# Mutations in a nanobody designed against a Nitrososphaerota protein

The target was a dinitrogenase iron-molybdenum cofactor biosynthesis domain-containing protein from Nitrososphaerota.

Target sequence, possibly a single domain: MKDEILIDYVRIAVASDGKKGLEDVVSHVFGRAKTFTIIEIEDDHVKEVKVIENPGIKYRYGCGPIAVKTLVDLGVNVVIASEFGPSVSTILEQHGIKRHKSRSGLKIKDALKEFLTSSST

Starting nanobody, numbered sequentially along the chain: QVQLQESGGGLVQAGGSLRLSCTVSGRTISNRAFGWFRQAAGKGREFVAAMHWSSGTTYHTDSVKGRFTISKDSAKNTMYLQMNSLKPEDTAVYYCAHVIILPNDPDFVVPLNWGQGTQVTVSS

Computed backbone of the complex, before any changes:
Amino acid sequence: MKDEILIDYVRIAVASDGKKGLEDVVSHVFGRAKTFTIIEIEDDHVKEVKVIENPGIKYRYGCGPIAVKTLVDLGVNVVIASEFGPSVSTILEQHGIKRHKSRSGLKIKDALKEFLTSSST
Amino acid sequence: QVQLQESGGGLVQAGGSLRLSCTVSGRTISNRAFGWFRQAAGKGREFVAAMHWSSGTTYHTDSVKGRFTISKDSAKNTMYLQMNSLKPEDTAVYYCAHVIILPNDPDFVVPLNWGQGTQVTVSS
Repeated sequence: MKDEILIDYVRIAVASDGKKGLEDVVSHVFGRAKTFTIIEIEDDHVKEVKVIENPGIKYRYGCGPIAVKTLVDLGVNVVIASEFGPSVSTILEQHGIKRHKSRSGLKIKDALKEFLTSSST
Repeated sequence: QVQLQESGGGLVQAGGSLRLSCTVSGRTISNRAFGWFRQAAGKGREFVAAMHWSSGTTYHTDSVKGRFTISKDSAKNTMYLQMNSLKPEDTAVYYCAHVIILPNDPDFVVPLNWGQGTQVTVSS
């Protein structure tokens, strides 16, 4: 399942700073992003787009690991952000969550297109 | 891998009709989406129409709405594009594609792979 690039079902979290869904932009960083835009794709459809606040933002230290724990609990399979810190990268890898590096300021809709196109190969 | 084979292209006079076919093989298709794109000489590929297979929900770009109809024959694993009232501007290579869609947003149709294309030429 997770070893094959299939679009039967995937839950993607995009590091963001607003609540505009697919019209929002990718945040500068993962751990201090204000929000995560959660995109559920099932059967070649974008089924759901929702925005959650990043609970890690409330902490002066350790916001990255808290953000990752939140995404793990939500069943996220892929994270899209412009940059990942070393500890965040390690924790995501340990949970089998794929990282997709994108560019800050890019529309989330466009970052999603880039990810989907790269995953089809 | 989903495999796609187009057929049915050709030369037709303006105002005429043509039906394109896309045979899909290689994987189960019931919960997938497929579409048609076209590429005029010197232009990029542009979205024409798409369909979610099992639900039958269809989407068309504004320039072909009312003239083109996407449909399927599930027994043959074949998708069709019925093109009526053809104009010289419809001249292009037409491609069938396996796609990801956002319902009701024709600007979000992400092709995952393509067929080889079939030429449609509309003479004035």

All structures and effects on binding described here were computed by a prediction model, not measured in a laboratory.

## Arginine 27 to asparagine and isoleucine 100 to proline

In the starting nanobody, which served as the first baseline, Arg27 of CDR1 grazed target Leu6, while Ile100 of CDR3 rested against target Ile7, Asp44 and Leu116. The two mutations were predicted to weaken binding greatly, and the mutant was discarded. It could not be placed reliably on the target. Proline restricts the backbone and may have disturbed the hydrogen bonds from neighboring Ile101 to the main chain of target Asp44 and Val46, although its effect was not isolated.

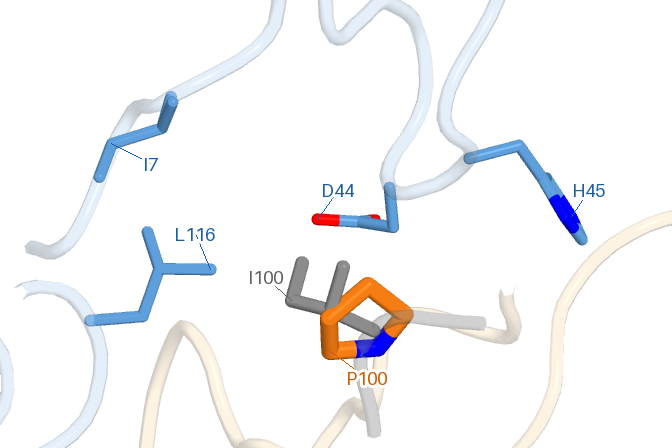
Isoleucine 100 to proline, with the old side chain in gray, the new one in orange, and target Ile7, Asp44, His45 and Leu116 in blue. The close-ups each come from a single predicted structure, whose polar contacts are dashed; some don't hold up in repeat predictions, and the text doesn't count them.

## Histidine 52 to asparagine, tyrosine 59 to threonine and phenylalanine 108 to methionine

In CDR2, His52 lightly touched target Asp43 and His45, and Tyr59 had no consistent partner. Phe108 of CDR3 lay against target Val46, Lys109, Leu112 and Lys113. Replacing all three was predicted to destabilize the complex severely, so the baseline stood. No dependable binding geometry emerged. Flexible methionine may have filled the nonpolar patch less well than an aromatic ring, but the CDR2 mutations could also have contributed.

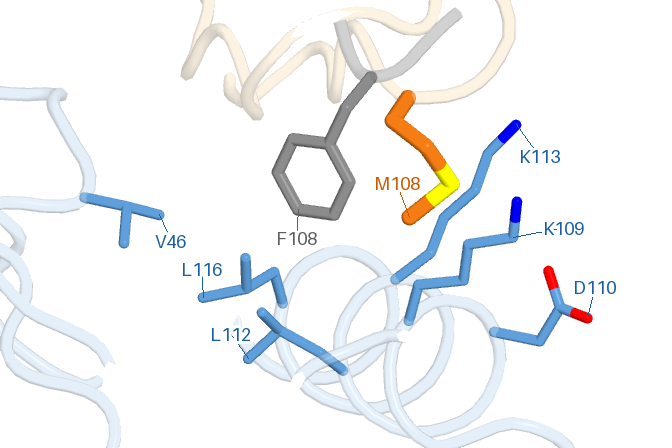
Phenylalanine 108 to methionine, near target Val46, Lys109, Leu112 and Lys113.

## Threonine 28 to asparagine, asparagine 31 to arginine and isoleucine 101 to valine

Thr28 of CDR1 made no lasting contact, and nearby Asn31 leaned on target Asp43. In CDR3, Ile101 paired its backbone with those of target Asp44 and Val46 and packed against His45. These mutations were predicted to strengthen binding, and all three entered the baseline.

Arg31 formed salt bridges with target Asp8 and Asp43, Asn28 brushed Asp8, and Val101 kept the contacts of isoleucine. Nanobody Arg32 and His98 also gained packing against target Ile7, as did Ile100 against target Ile41. A positive charge between two carboxylates was a plausible source of the gain, though the mutations were assessed only together.

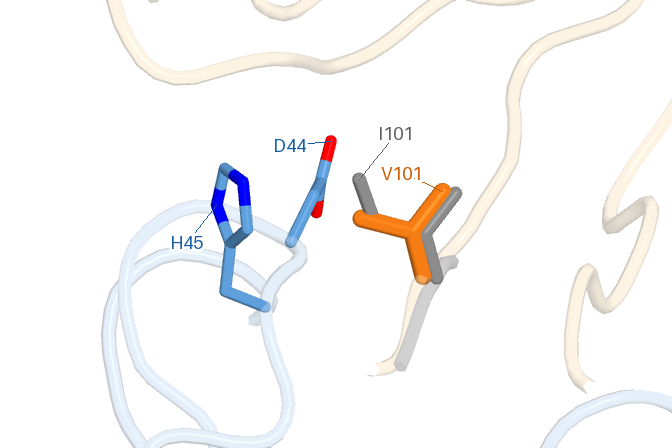
Isoleucine 101 to valine, beside target Asp44 and His45.

## Leucine 112 to tyrosine

The nanobody's Leu112, at the end of CDR3, touched target Leu116 and Ser120 and made a backbone hydrogen bond to the serine. Tyrosine here was predicted to weaken binding, and leucine was retained. The ring still met Ser120 but lost Leu116 and the hydrogen bond, while nanobody Arg32 and His98 no longer packed against target Ile7. The larger side chain probably fitted poorly against the end of the target helix.

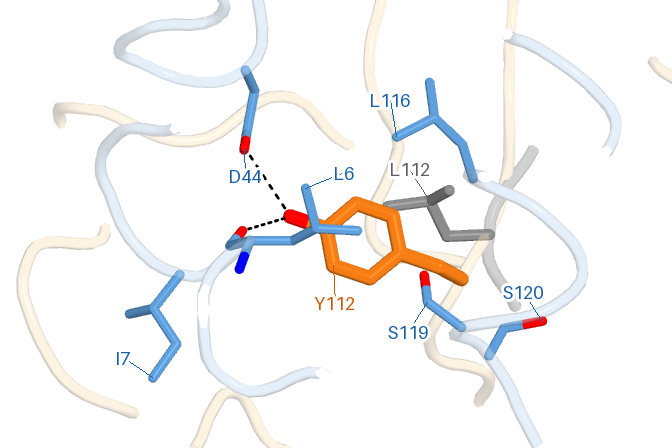
Leucine 112 to tyrosine, with target Ile7, Leu116 and Ser120.

## Arginine 32 to asparagine, valine 110 to tryptophan and leucine 112 to serine

Arg32 of CDR1 lay against target Ile7 and Asp44 and formed a salt bridge with Asp8. In CDR3, Val110 contacted target Lys113 and Leu116, and Leu112 met target Leu116 and Ser120. The combination was predicted to destabilize the complex greatly and was dropped. The mutant's position on the target was uncertain, leaving lost charge, crowding by tryptophan and reduced packing by serine as possible causes.

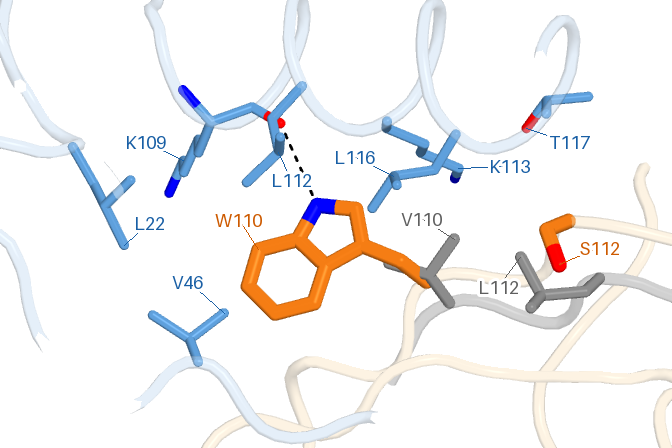
Valine 110 to tryptophan and leucine 112 to serine, near target Lys113, Leu116 and Thr117.

## Arginine 31 to methionine

Arg31 of CDR1 engaged target Asp8 and Asp43 through both packing and salt bridges. Exchanging it for methionine was predicted to weaken binding, so arginine stayed. Met31 kept only the packing against Asp43. Because methionine is also long but carries no charge, the result suggested that this acidic site rewarded positive charge beyond simple reach.

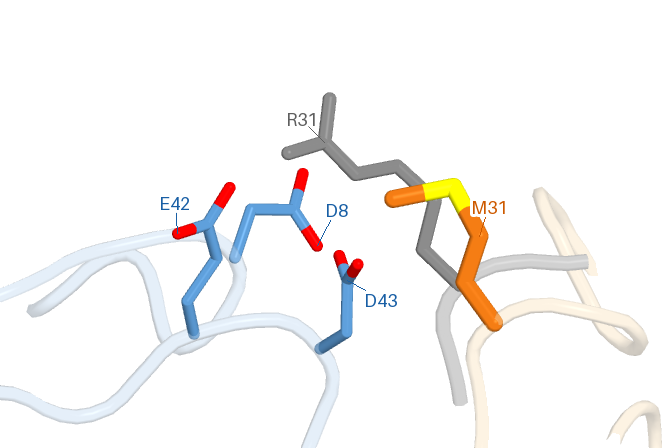
Arginine 31 to methionine, among target Asp8, Glu42 and Asp43.

## Isoleucine 100 to lysine and phenylalanine 108 to glutamine

Within CDR3, Ile100 contacted target Ile41, Asp44 and Leu116, and Phe108 covered target Lys109, Leu112 and Lys113. The polar replacements were predicted to weaken binding sharply and were rejected. No trustworthy arrangement of the complex was obtained. Both mutations probably put groups that prefer water against largely nonpolar surface, where little would repay their dehydration.

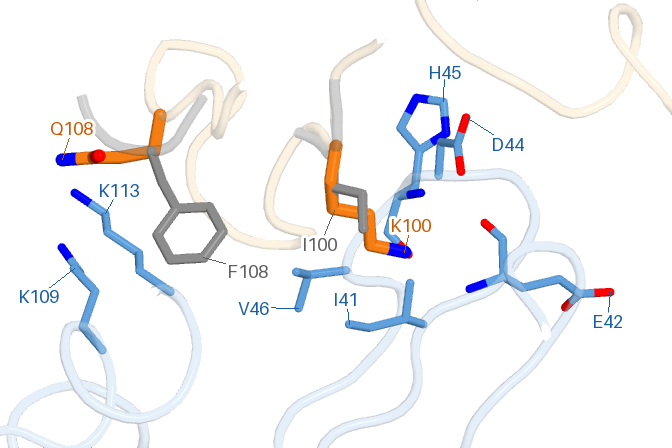
Isoleucine 100 to lysine and phenylalanine 108 to glutamine, overlaid on the baseline pose with target Ile41, Asp44, Val46, Lys109 and Lys113.

## Alanine 33 to valine

Ala33 of CDR1 reached target Asp44 through a backbone hydrogen bond. Valine was predicted to stabilize the complex and was carried forward. It preserved that bond and added packing against Asp44, although nanobody His52 lost a hydrogen bond to the backbone of target Asp43. The extra methyl groups likely filled spare room beside the aspartate, outweighing that loss.

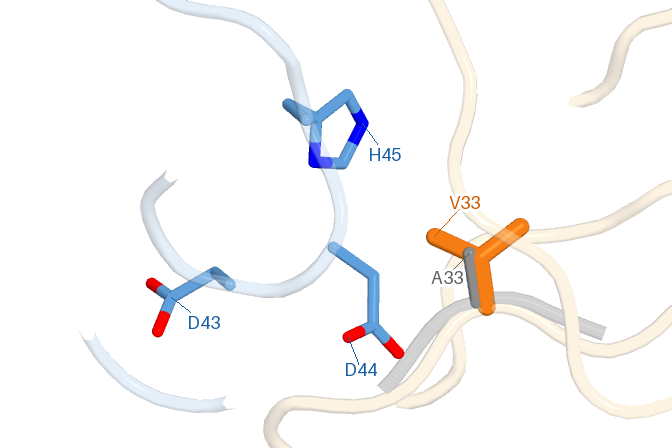
Alanine 33 to valine, next to target Asp43, Asp44 and His45.

## Arginine 27 to serine, valine 110 to lysine and leucine 112 to glutamine

In this baseline, Arg27 of CDR1 formed a salt bridge with target Glu4. Nanobody Val110 and Leu112 lined the target helix at Lys113, Leu116 and Ser120. Together the mutations were predicted to destabilize the complex severely, and none was kept. New contacts could not be assigned with confidence. Lys110 may have been repelled by target Lys113, and both CDR3 mutations would have removed hydrophobic cover from Leu116.

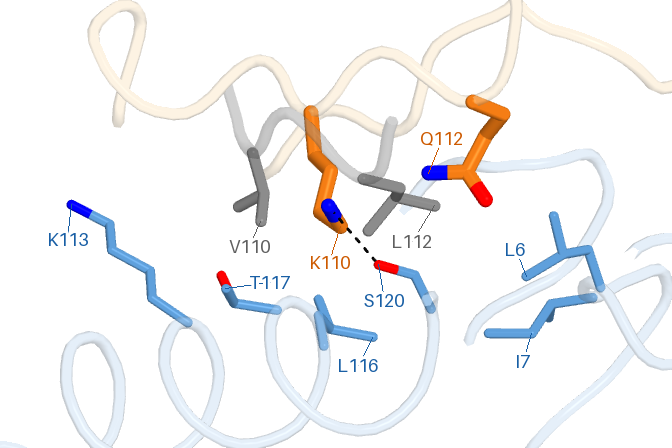
Valine 110 to lysine and leucine 112 to glutamine, with target Lys113, Leu116 and Ser120.

## Asparagine 28 to arginine, valine 99 to histidine and valine 110 to tryptophan

Asn28 of CDR1 was hydrogen-bonded to target Asp8. In CDR3, Val99 skimmed target Asp44, and Val110 sat against target Lys113 and Leu116. This set was predicted to weaken binding greatly, leaving the baseline unchanged. Like the earlier mutant containing Trp110, it had no reliable docked position. Excess bulk against the helix was therefore a reasonable suspect, though tryptophan was never introduced alone.

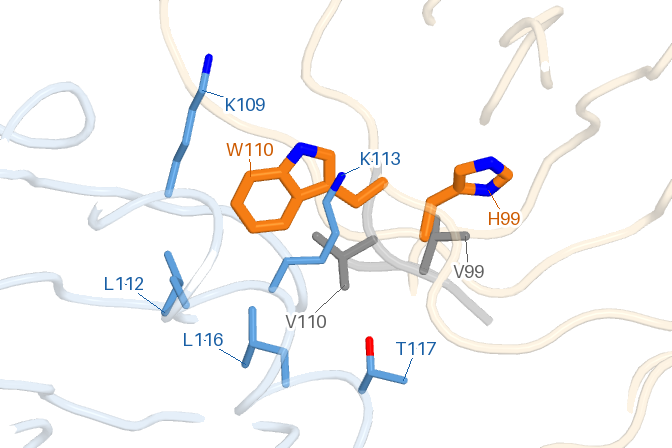
Valine 110 to tryptophan and valine 99 to histidine, with target Lys109, Lys113 and Leu116.

## Tyrosine 59 to arginine and leucine 102 to proline

Tyr59 of CDR2 now formed a hydrogen bond with target His45, and Leu102 of CDR3 rested on target Val46. The pair of mutations was predicted to destabilize the complex strongly and was set aside.

Arg59 found no steady partner, and Pro102 scarcely reached Val46. Nanobody Arg27 also lost its salt bridge to target Glu4, while Pro103 and Phe108 gained contacts with target Val46 and Leu22, respectively. These gains apparently could not offset a looser hold on the target strand.

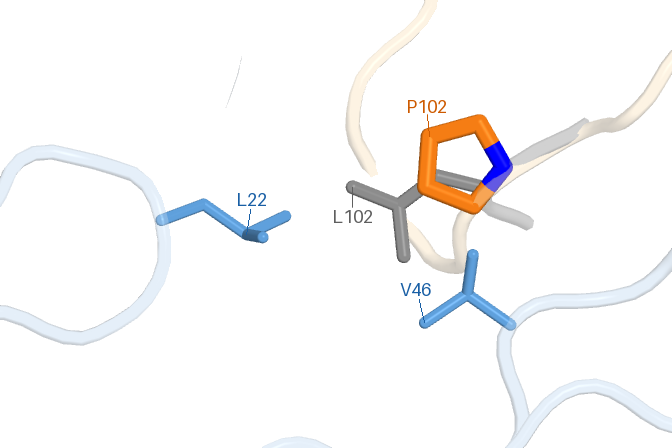
Leucine 102 to proline, beside target Leu22 and Val46.

## Serine 54 to alanine and leucine 102 to tyrosine

Ser54 of CDR2 had no persistent contact, and Leu102 of CDR3 touched only target Val46. These mutations were predicted to strengthen binding, and the mutant became the baseline.

Tyr102 spread across target Leu22, Val46 and Val49, whereas Ala54 still had no regular partner. Broader coverage of this hydrophobic patch was the likelier explanation, although neither mutation was tested alone. The gain came despite the loss of the salt bridge from Arg27 to target Glu4 and the approach of nanobody Asp105 to the similarly charged target Glu23.

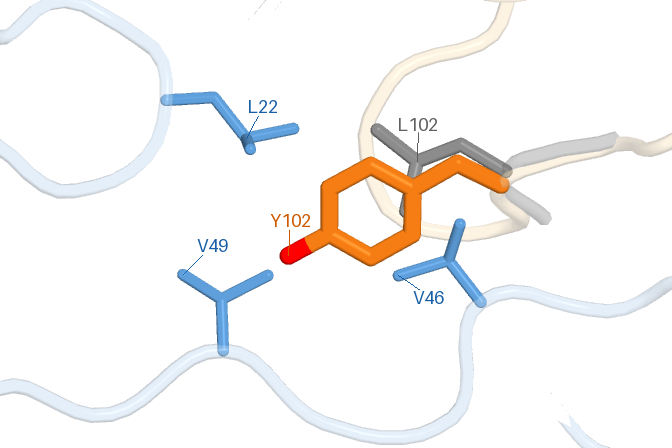
Leucine 102 to tyrosine, with target Leu22, Val46 and Val49.

## Arginine 31 to tyrosine, valine 101 to alanine and tyrosine 102 to leucine

Nanobody Arg31 bridged target Asp8 and Asp43, Val101 lay along the target strand at His45, and Tyr102 covered target Leu22, Val46 and Val49. Changing all three was predicted to weaken binding greatly, so the baseline held.

Tyr31 touched Asp43 without salt bridges, Ala101 kept its backbone bonds but lost His45, and Leu102 reached only Val46. Nanobody Val33 gained contact with target His45, but this presumably did little to replace the missing charge and packing.

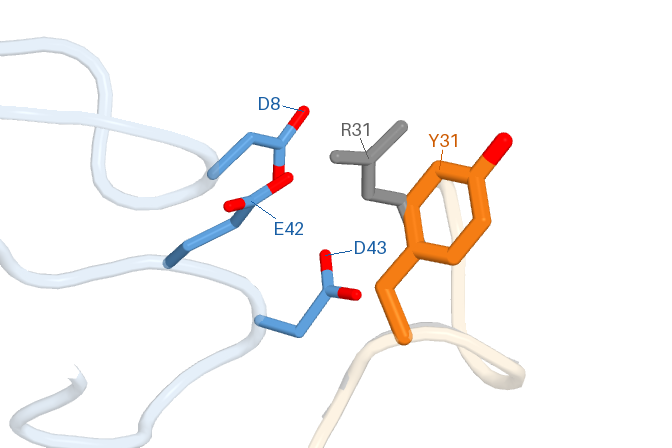
Arginine 31 to tyrosine, near target Asp8, Glu42 and Asp43.

## Arginine 32 to valine, tyrosine 102 to asparagine and proline 103 to leucine

Arg32 of CDR1 formed salt bridges with target Asp8 and Asp44 and a hydrogen bond to the Ile7 backbone. In CDR3, Tyr102 occupied its hydrophobic patch and Pro103 touched target His45. The mutations were predicted to destabilize the complex severely and were not adopted.

Val32 only grazed Asp44, Asn102 retained just target Val46, and Leu103 still met His45. The losses at positions 32 and 102 seemed the most likely causes.

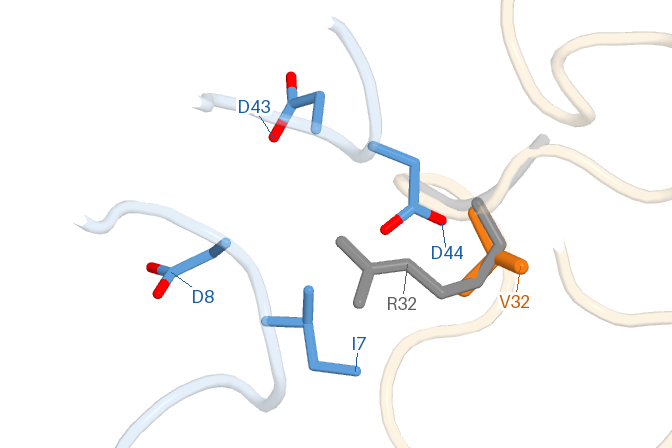
Arginine 32 to valine, among target Ile7, Asp8, Asp43 and Asp44.

## Arginine 32 to leucine, valine 99 to isoleucine and leucine 112 to isoleucine

Nanobody Arg32 linked target Ile7, Asp8 and Asp44. In CDR3, Val99 brushed target Asp44, and Leu112 met target Leu116 and Ser120. These replacements were predicted to weaken binding sharply and were discarded.

Both isoleucines reproduced the earlier contacts, but Leu32 kept only packing against Asp44. Nanobody Arg31 also lost its salt bridge to Asp8, while His98 gained packing on target Asp44. This pattern pointed to the disrupted CDR1 charge network, without excluding a cost from the isoleucines.

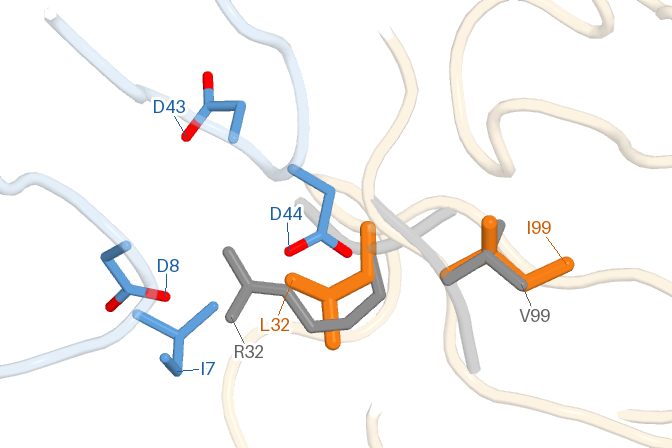
Arginine 32 to leucine and valine 99 to isoleucine, with target Ile7, Asp8 and Asp44.

## Valine 110 to phenylalanine

Val110 of CDR3 rested against Lys113 and Leu116 of the target helix. Phenylalanine alone was predicted to destabilize the complex greatly, and valine remained. The ring touched the same residues, so local contacts did not explain the result. Elsewhere, nanobody Arg32 lost its hydrogen bond to target Ile7 and its salt bridge with Asp44, suggesting that the added bulk shifted how the nanobody sat.

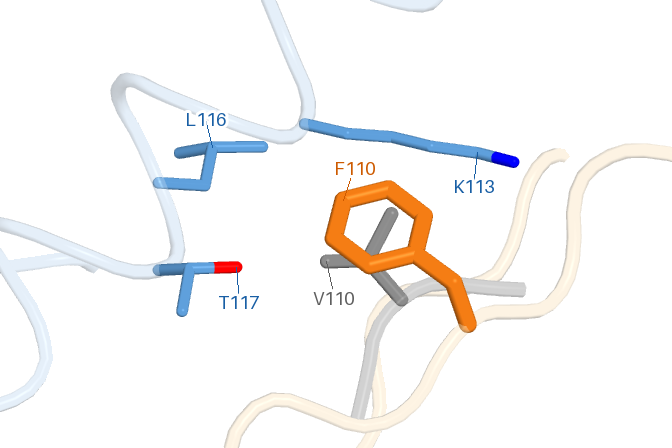
Valine 110 to phenylalanine, beside target Lys113, Leu116 and Thr117.

## Valine 99 to asparagine, valine 101 to asparagine and leucine 112 to tyrosine

Along CDR3, Val99 just reached target Asp44, Val101 packed against target His45, and Leu112 engaged target Leu116 and Ser120. The three mutations were predicted to weaken binding severely and were rejected.

Asn99 remained a marginal contact, and Asn101 preserved the backbone pairing but lost His45, which nanobody Val33 now touched. Tyr112 left the helix to pack against target Ile7 and hydrogen-bond with Asp44, and nanobody Arg31 lost its salt bridge to target Asp8. Poorer packing on both strand and helix probably contributed.

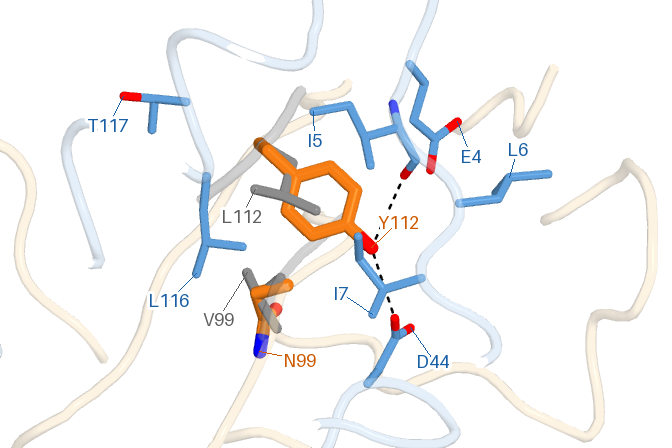
Leucine 112 to tyrosine and valine 99 to asparagine, near target Ile7, Asp44 and Leu116.

## Valine 101 to leucine

Val101 of CDR3 made backbone hydrogen bonds with target Asp44 and Val46 and leaned on His45. Leucine was predicted to leave binding essentially unchanged, and the baseline kept valine. All of these contacts persisted, suggesting that the position tolerated different aliphatic side chains provided they reached His45.

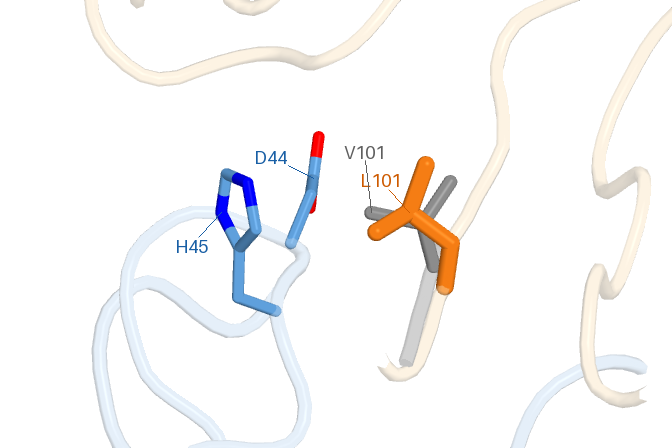
Valine 101 to leucine, next to target Asp44 and His45.

## The final design and what the predictions favored

The best design combined threonine 28 to asparagine, asparagine 31 to arginine, alanine 33 to valine, serine 54 to alanine, isoleucine 101 to valine and leucine 102 to tyrosine. Together these were predicted to strengthen binding greatly over the starting nanobody, and the interface was modelled with confidence.

Final sequence: QVQLQESGGGLVQAGGSLRLSCTVSGRNISRRVFGWFRQAAGKGREFVAAMHWASGTTYHTDSVKGRFTISKDSAKNTMYLQMNSLKPEDTAVYYCAHVIVYPNDPDFVVPLNWGQGTQVTVSS

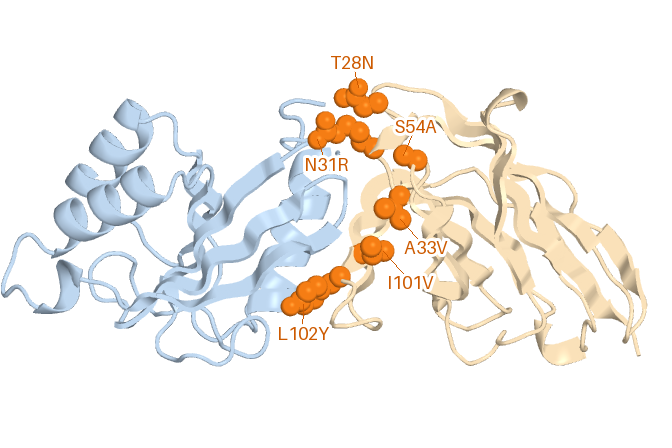
The final complex, with the target in pale blue, the nanobody in pale orange and side chains that differ from the start as orange spheres.

The predictions favored arginines at nanobody positions 31 and 32, facing target Asp8, Asp43 and Asp44, with valine at 33 adding packing. In CDR3, they favored an aliphatic residue at 101 that covered target His45 while its backbone paired with the strand, and tyrosine at 102 over target Leu22, Val46 and Val49. Hydrophobic Ile100, Phe108, Val110 and Leu112 of the nanobody carried the contact with the target helix.

Single mutations argued most directly against removing the charge at nanobody position 31 or placing aromatic rings at 110 and 112. Combined mutations also argued, less specifically, against losing Arg32, introducing proline at 100 or 102, and making the hydrophobic face of CDR3 polar.